Biochemist: The target is a predicted endonuclease containing a URI domain, from Pseudomonadota.

Target sequence: MPAPTQCTAPWFVYILRCADGTLYTGITTDLPRRLIEHNETPRGARYTRPRRPVRLVYAEGHQDRAEASRREYALKALSRSAKEALIQQNSSSSDW

Starting nanobody, numbered sequentially: EVQLVESGGGVVQPGGSLRLSCAASGFTASFNSMYWYRQAAGIERELIASIPNDGGTDYADSVKGRFTISRDNSENTMYLQMNSLRAEDTGLYYCVKAIFRRGTRISIKRVWGQGTLVTVSS

Predicted complex (target, then binder):
């Protein structure tokens, strides 16, 4: 009775490291699609498009959009050093 | 481990149609997000169509309205219907599947097929 694998939480808050070393924070329901958009399509963010390639350095799951949005806001408010500490403790990766 | 088997490539005249297939196997618990890329000679590969796990399809502007991605979940197979083909559609077409792994850290990678050649010429 195995069901297809799904994320345990439908929303993700994530941080990308851009080619210039800066960090970008966002939310999504589909991390692989969003990473491809950031790196390879016109649907990336205005910030990340001129700073390609970008790579995933942090992600966490949330049950709904409201939780993800609150967390996104909190992460964006962190200092650069606080973000780097968070990333170092909880790093995530992609093969992009 | 995931394996992707592509088929359906060939030679077709401009204005013609072709249907590519991609069968995915070796997988018991993963995202079912899949993509088609193409690569023409001397050009970097281009994402042309996507069907993510949530089912919303998307297309590059260069193929929008002419190509249709679809998926048969019962057979774990993805398709690319290509209509109104043009000479500039010539290239290697790759099936790609995203693997999403969870644990103490989130990890995502793409698995690539070998490619199937599409040639559009009169």
């Amino acid at each position: 009775m195995p069901a297809p694998t799904q994320c345990t939480a439908p929303w993700f808050v994530y941080i990308l490291r851009c080619a210039d070393g800066t960090l970008y924070t966002g939310i999504t329901t589909d991390l692989p699609r969003r990473l491809i958009e950031h790196n390879e399509t016109p649907r990336g963010a205005r910030y990340t498009r001129p700073r390609r390639p970008v790579r995933l350095v942090y992600a966490e799951g949330h049950q709904d959009r409201a939780e993800a949005s609150r967390r996104e806001y909190a992460l964006k408010a962190l200092s650069r050093s606080a973000k780097e500490a968070l990333i170092q403790q909880n790093s995530s990766s992609s093969d992009w | 481990e995931v394996q992707l088997v592509e088929s359906g490539g060939g030679v077709v005249q401009p204005g013609g149609s072709l249907r590519l297939s991609c069968a995915a196997s070796g997988f018991t618990a993963s995202f079912n997000s899949m993509y088609w890329y193409r690569q023409a000679a001397g050009i970097e590969r281009e994402l042309i169509a996507s069907i993510p796990n949530d089912g919303g399809t998307d297309y590059a502007d260069s193929v929008k309205g002419r190509f249709t991605i679809s998926r048969d979940n019962s057979e774990n197979t993805m398709y690319l219907q290509m209509n109104s083909l043009r000479a500039e559609d010539t290239g290697l077409y790759y099936c790609v599947k995203a693997i999403f792994r969870r644990g103490t850290r989130i990890s995502i990678k793409r698995v690539w097929g070998q490619g199937t050649l599409v040639t559009v010429s009169s």

Structural biologist: Structures and binding changes alike come from a prediction model's assessment of each variant's interface, not from measurement.

Biochemist: What comes of swapping the binder's F to L at position 100 and R to K at position 110?

Structural biologist: The pair is predicted to be beneficial, and becomes the template for further swaps. Both sit in CDR3. L100 keeps the contacts with target F12, L31 and P32. K110 retains the salt bridge to target E40 and the contact with W96, and gains I36, but drops a backbone hydrogen bond to D95. Binder R102 also picks up target Q6, C7 and A9. Neither swap can be credited alone.

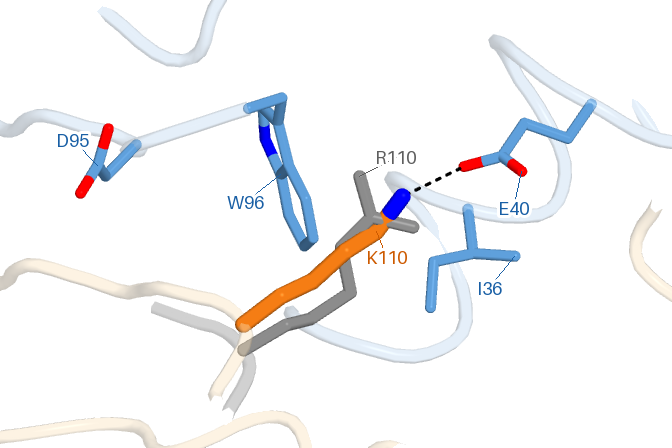
R to K at position 110, with the old side chain gray, the new one orange, and target I36, E40, D95 and W96 blue. Dashes in these pictures mark polar contacts in a single prediction; the description keeps to bonds found in a majority of the models.

Biochemist: What about R to A at position 102 with S to P at position 107?

Structural biologist: That variant is predicted to bind far worse, with no reliable placement on the target. In the template, R102 hydrogen-bonds to the backbone of target Q6, C7 and A9. Binder S107 only grazes target S93, but its neighbours pair with the target's backbone, which proline might disturb.

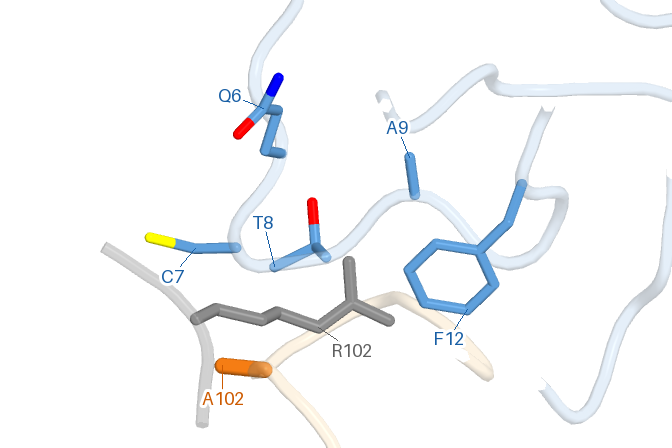
R to A at position 102, overlaid on the template's pose, beside target Q6, C7, A9 and F12.

Biochemist: And L to Y at position 100 with G to R at position 103?

Structural biologist: These are predicted to be strongly deleterious. Y100 trades target L31 for C7, while R103 merely brushes target P4. Binder R102 loses its hold on target Q6, A9 and F12, so the bulkier residues may displace the loop.

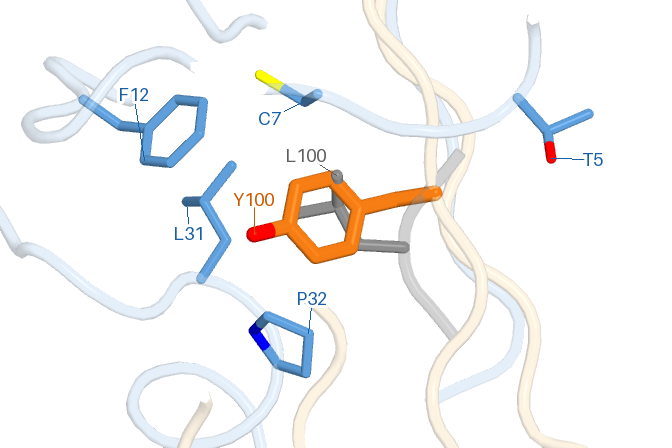
L to Y at position 100, with target C7, F12, L31 and P32.

Biochemist: How about P to G at position 52, R to K at position 102 and K to D at position 110?

Structural biologist: Predicted binding is far worse, and the new contacts are too uncertain to describe. Glycine removes the CDR2 ring that rests on target R33, and lysine offers fewer hydrogen bonds than arginine. Aspartate replaces the partner of target E40 with a like charge, a plausible but unisolated cause.

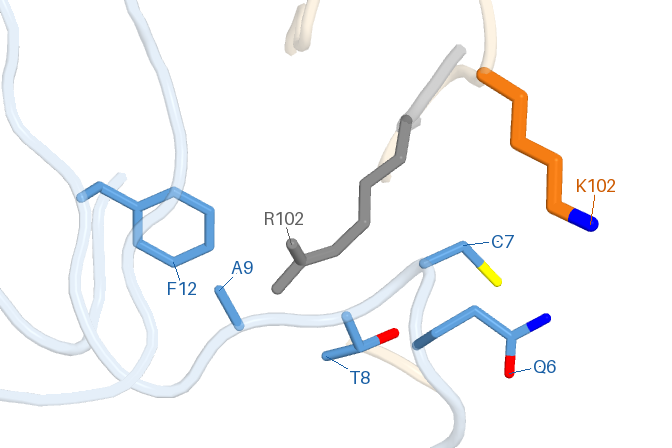
R to K at position 102, near target Q6, C7, A9 and F12.

Biochemist: What happens with I to Y at position 106 and I to L at position 108?

Structural biologist: The result is predicted to be about neutral, so the template stays. The isoleucines cover hydrophobic target residues, including F12 and L56, and pair backbone to backbone with S93 and D95 in the target's tail. In the variant, the binder shifts and that pairing disappears. Y106 lies against target L56, V57, Y58 and W96 and hydrogen-bonds to N90, while L108 meets target P32, L35 and I36. Gains seem to offset losses.

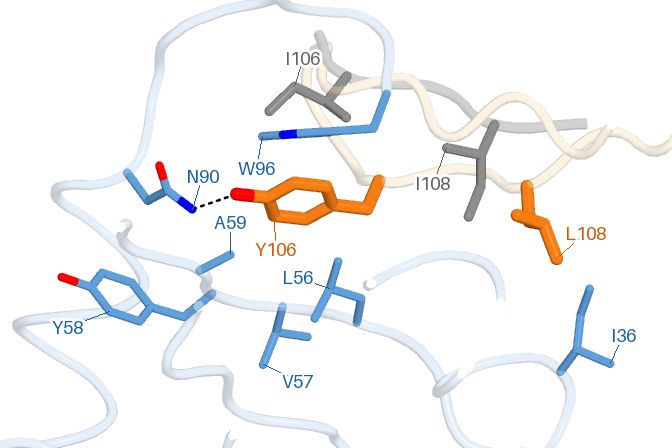
I to Y at position 106 and I to L at position 108, with the old binder overlaid on the new pose, beside target I36, L56, Y58, N90 and W96.

Biochemist: And A to P at position 98 with R to S at position 102?

Structural biologist: This variant is predicted to bind better and becomes the template. P98, in CDR3, keeps alanine's contact with target P32 and adds I36. S102 has no lasting contact, and binder S33 loses a hydrogen bond to target D30, but binder R105 gains target Q89 and N90. Arginine at 102 is evidently dispensable here, which casts some suspicion on the earlier proline at 107.

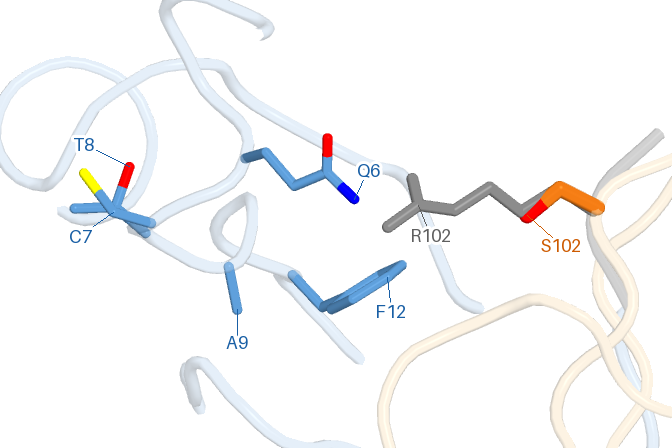
R to S at position 102, with target Q6, C7, A9 and F12.

Biochemist: What of S to T at position 33, S to R at position 102 and I to V at position 106?

Structural biologist: Together they are predicted to be beneficial, and all three carry forward. The restored R102 hydrogen-bonds to the backbone of target A9 and rests on F12. The smaller V106 gives up target F12 but keeps A59 and its backbone bonds to S92 and S93. T33, in CDR1, stays marginal, and binder R105 loses its hydrogen bonds. The contacts don't single out a cause.

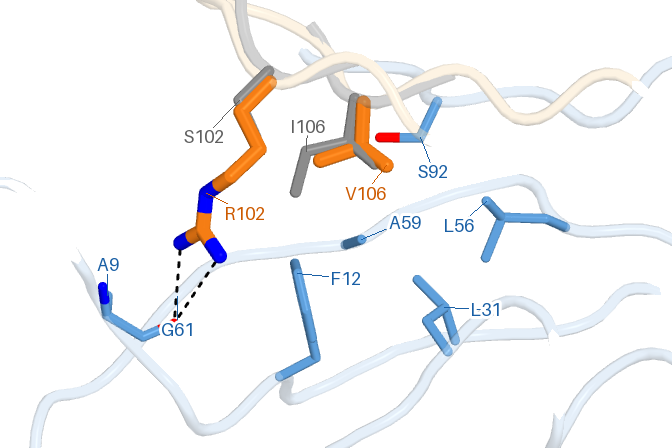
I to V at position 106 and S to R at position 102, with target A9, F12, A59 and S92.

Biochemist: How do Y to L at position 35 and P to Q at position 52 fare?

Structural biologist: They are predicted to be highly deleterious. L35, in CDR1, still touches target I36, and Q52 still touches target R33. Binder F31 even gains contacts. However, V106 loses its backbone bond to target S92, and K110 loses the one to target D95, which the current template has. That may contribute, though it hardly explains so large a drop.

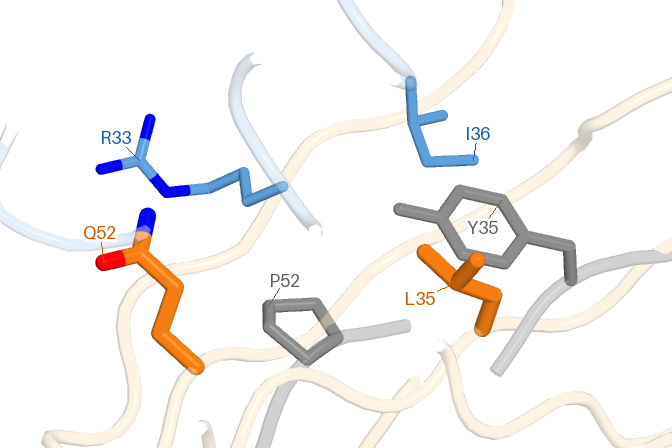
Y to L at position 35 and P to Q at position 52, beside target R33 and I36.

Biochemist: And P to N at position 52 with L to Y at position 100?

Structural biologist: The variant is predicted to bind worse. N52 hydrogen-bonds to target R33 where proline lay against it. Y100 exchanges target F12 and L31 for C7, and binder R102 lets go of target A9 and F12. Both variants with Y100 disturb R102, suggesting that tyrosine fits this hydrophobic patch poorly.

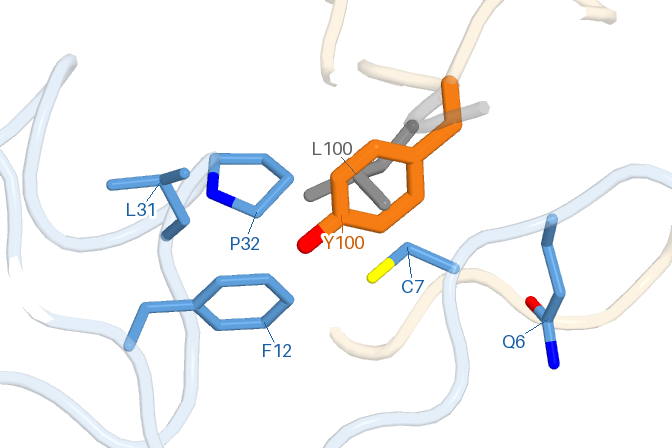
L to Y at position 100, among target C7, F12, L31 and P32.

Biochemist: What about P to G at position 98 and I to V at position 108?

Structural biologist: The pair is predicted to be deleterious. G98 scarcely reaches target P32. V108 touches target P32 and L35 but loses L31, L56, S94 and W96, along with the backbone pairing to S93 and D95. The smaller residues probably leave this surface underfilled.

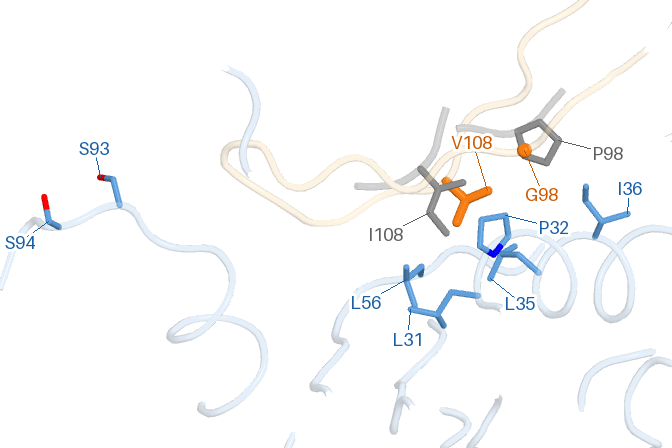
I to V at position 108 and P to G at position 98, with target L31, P32, L35 and L56.

Biochemist: Suppose the swaps are R to Y at position 105 and K to N at position 110?

Structural biologist: Then predicted binding is much worse, and no convincing arrangement emerges. In the template, R105 leans on target S91 and K110 bridges to target E40. Uncharged asparagine cannot make that salt bridge, although the tyrosine may share the blame.

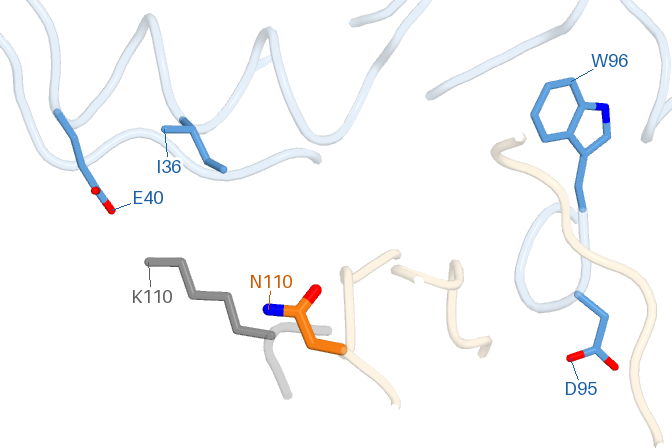
K to N at position 110, near target I36, E40, D95 and W96.

Biochemist: And P to R at position 98, I to L at position 108 and K to R at position 110?

Structural biologist: This set is predicted to be severely deleterious, leaving the binder's position uncertain. Leucine at 108 and arginine at 110 each appear in earlier designs that settle on the target. I therefore suspect R98, a long, charged side chain where compact proline meets target P32.

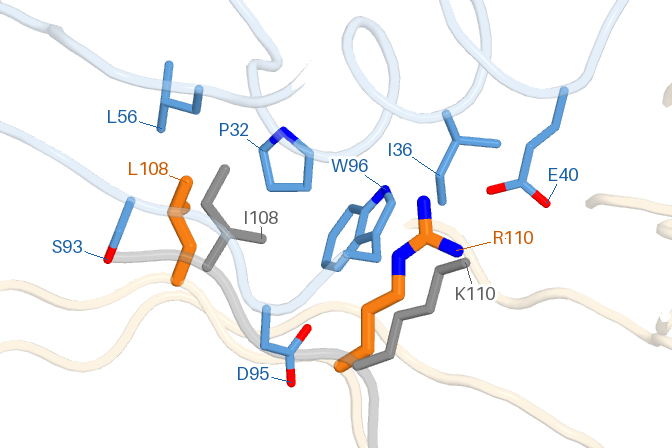
I to L at position 108 and K to R at position 110, overlaid on the template's pose, with target P32, E40, L56 and W96.

Biochemist: What do I to W at position 108 and K to Y at position 110 do?

Structural biologist: They give a variant predicted to bind far worse, without a trustworthy structure for the complex. Tryptophan may be too large for isoleucine's place among target L31, P32, L56 and W96, and tyrosine offers target E40 no positive charge.

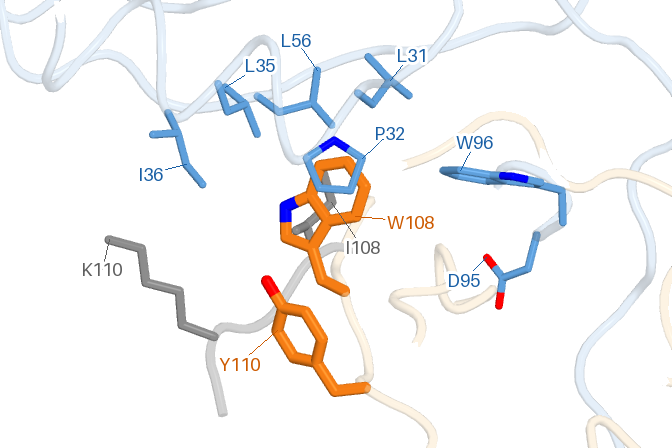
I to W at position 108 and K to Y at position 110, beside target L31, P32, I36, L56 and W96.

Biochemist: How about G to E at position 56 with R to Y at position 102?

Structural biologist: That combination is predicted to be deleterious. G56, in CDR2, skims target R33, but glutamate finds no steady partner despite its opposite charge. Y102 lies on target T8 instead of holding A9 and F12. Since serine is tolerated at 102 in an earlier template, those losses may not be the whole explanation.

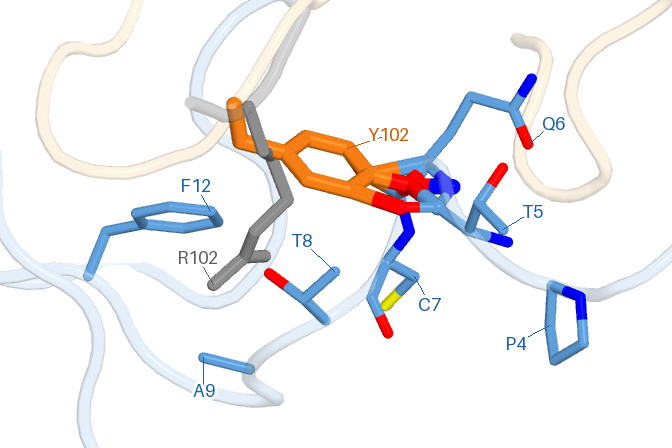
R to Y at position 102, with target T8, A9 and F12.

Biochemist: And I to A at position 99, V to G at position 106 and I to A at position 108?

Structural biologist: Binding is predicted to be far worse, with no dependable pose. Binder I99 has no steady target contact to lose, but the other swaps strip away side chains covering target A59, L31, L56 and W96. Glycine may also loosen the stretch that pairs with the target's tail.

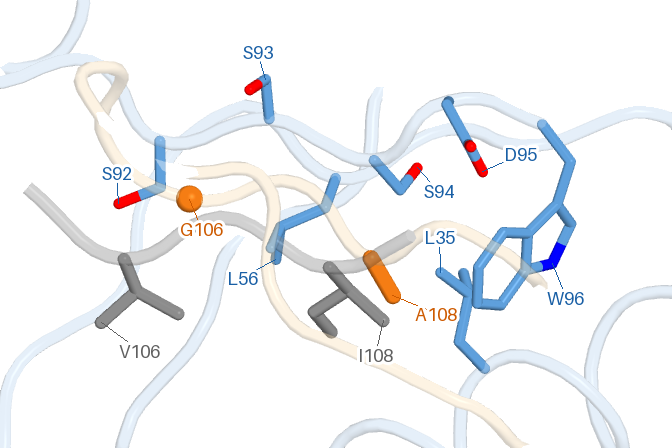
I to A at position 108 and V to G at position 106, overlaid on the template's pose, near target L56, S92, S93, D95 and W96.

Biochemist: What follows from P to D at position 98 and R to K at position 105?

Structural biologist: They are predicted to be strongly deleterious, and the binder cannot be placed with confidence. Lysine preserves the charge beside target S91, so aspartate is the likelier problem. Burying its charge against the nonpolar ring of target P32 would be costly.

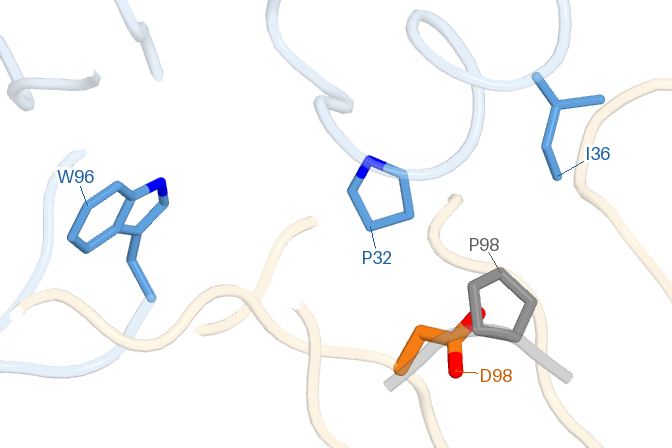
P to D at position 98, with target P32, I36 and W96.

Biochemist: And R to M at position 102, I to E at position 108 and K to L at position 110?

Structural biologist: This variant is predicted to bind much worse, and its contacts are unresolved. Glutamate brings a charge to isoleucine's hydrophobic site, leucine cannot bridge to target E40, and methionine lacks arginine's hydrogen-bond donors for target A9. Any of these could contribute.

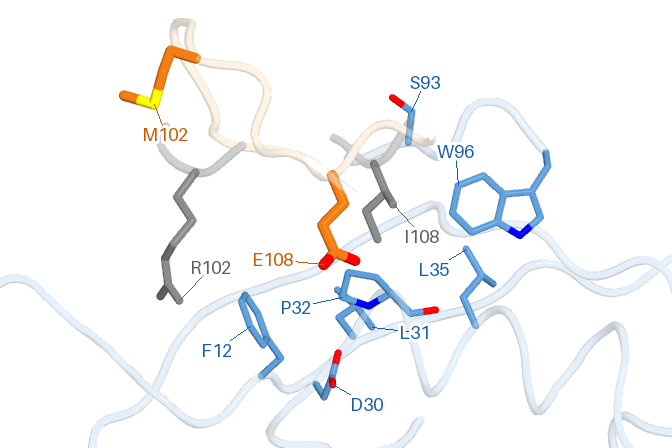
I to E at position 108 and R to M at position 102, overlaid on the template's pose, with target F12, L31, P32 and W96.

Biochemist: Which design ranks highest overall?

Structural biologist: The template carrying T33, P98, L100, V106 and K110, with R102 as at the start. It is predicted to bind far better than the starting nanobody, though confidence in its interface is moderate.

Its sequence: EVQLVESGGGVVQPGGSLRLSCAASGFTASFNTMYWYRQAAGIERELIASIPNDGGTDYADSVKGRFTISRDNSENTMYLQMNSLRAEDTGLYYCVKPILRRGTRVSIKKVWGQGTLVTVSS

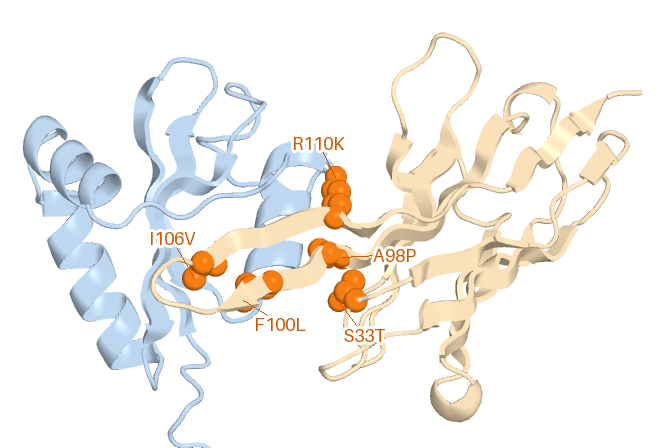
The whole final complex, with the target pale blue, the binder pale orange, and side chains that differ from the start as orange spheres.

Biochemist: So what does this target want from a binder?

Structural biologist: The predictions favor an interface carried by CDR3, with modestly sized nonpolar side chains: proline at 98 on target P32, leucine at 100 on target F12, L31 and P32, valine at 106 on target A59, and isoleucine at 108 reaching target L56 and W96. The backbone at 106 and 108 pairs with the target's tail. They also favor a positive charge at 110 facing target E40, while arginine at 102 appears useful but optional. Around this core, binder Y35 and P52 rest on target I36 and R33, and framework Y37 and D58 supply polar partners for target E40 and R43.

Because the swaps come in groups, each preference is an inference. With that caution, the predictions argue against a charge at 98 or 108, a much smaller or larger residue at 108, tyrosine at 100, proline at 107, replacing the proline at 52, and losing the positive charge at 110.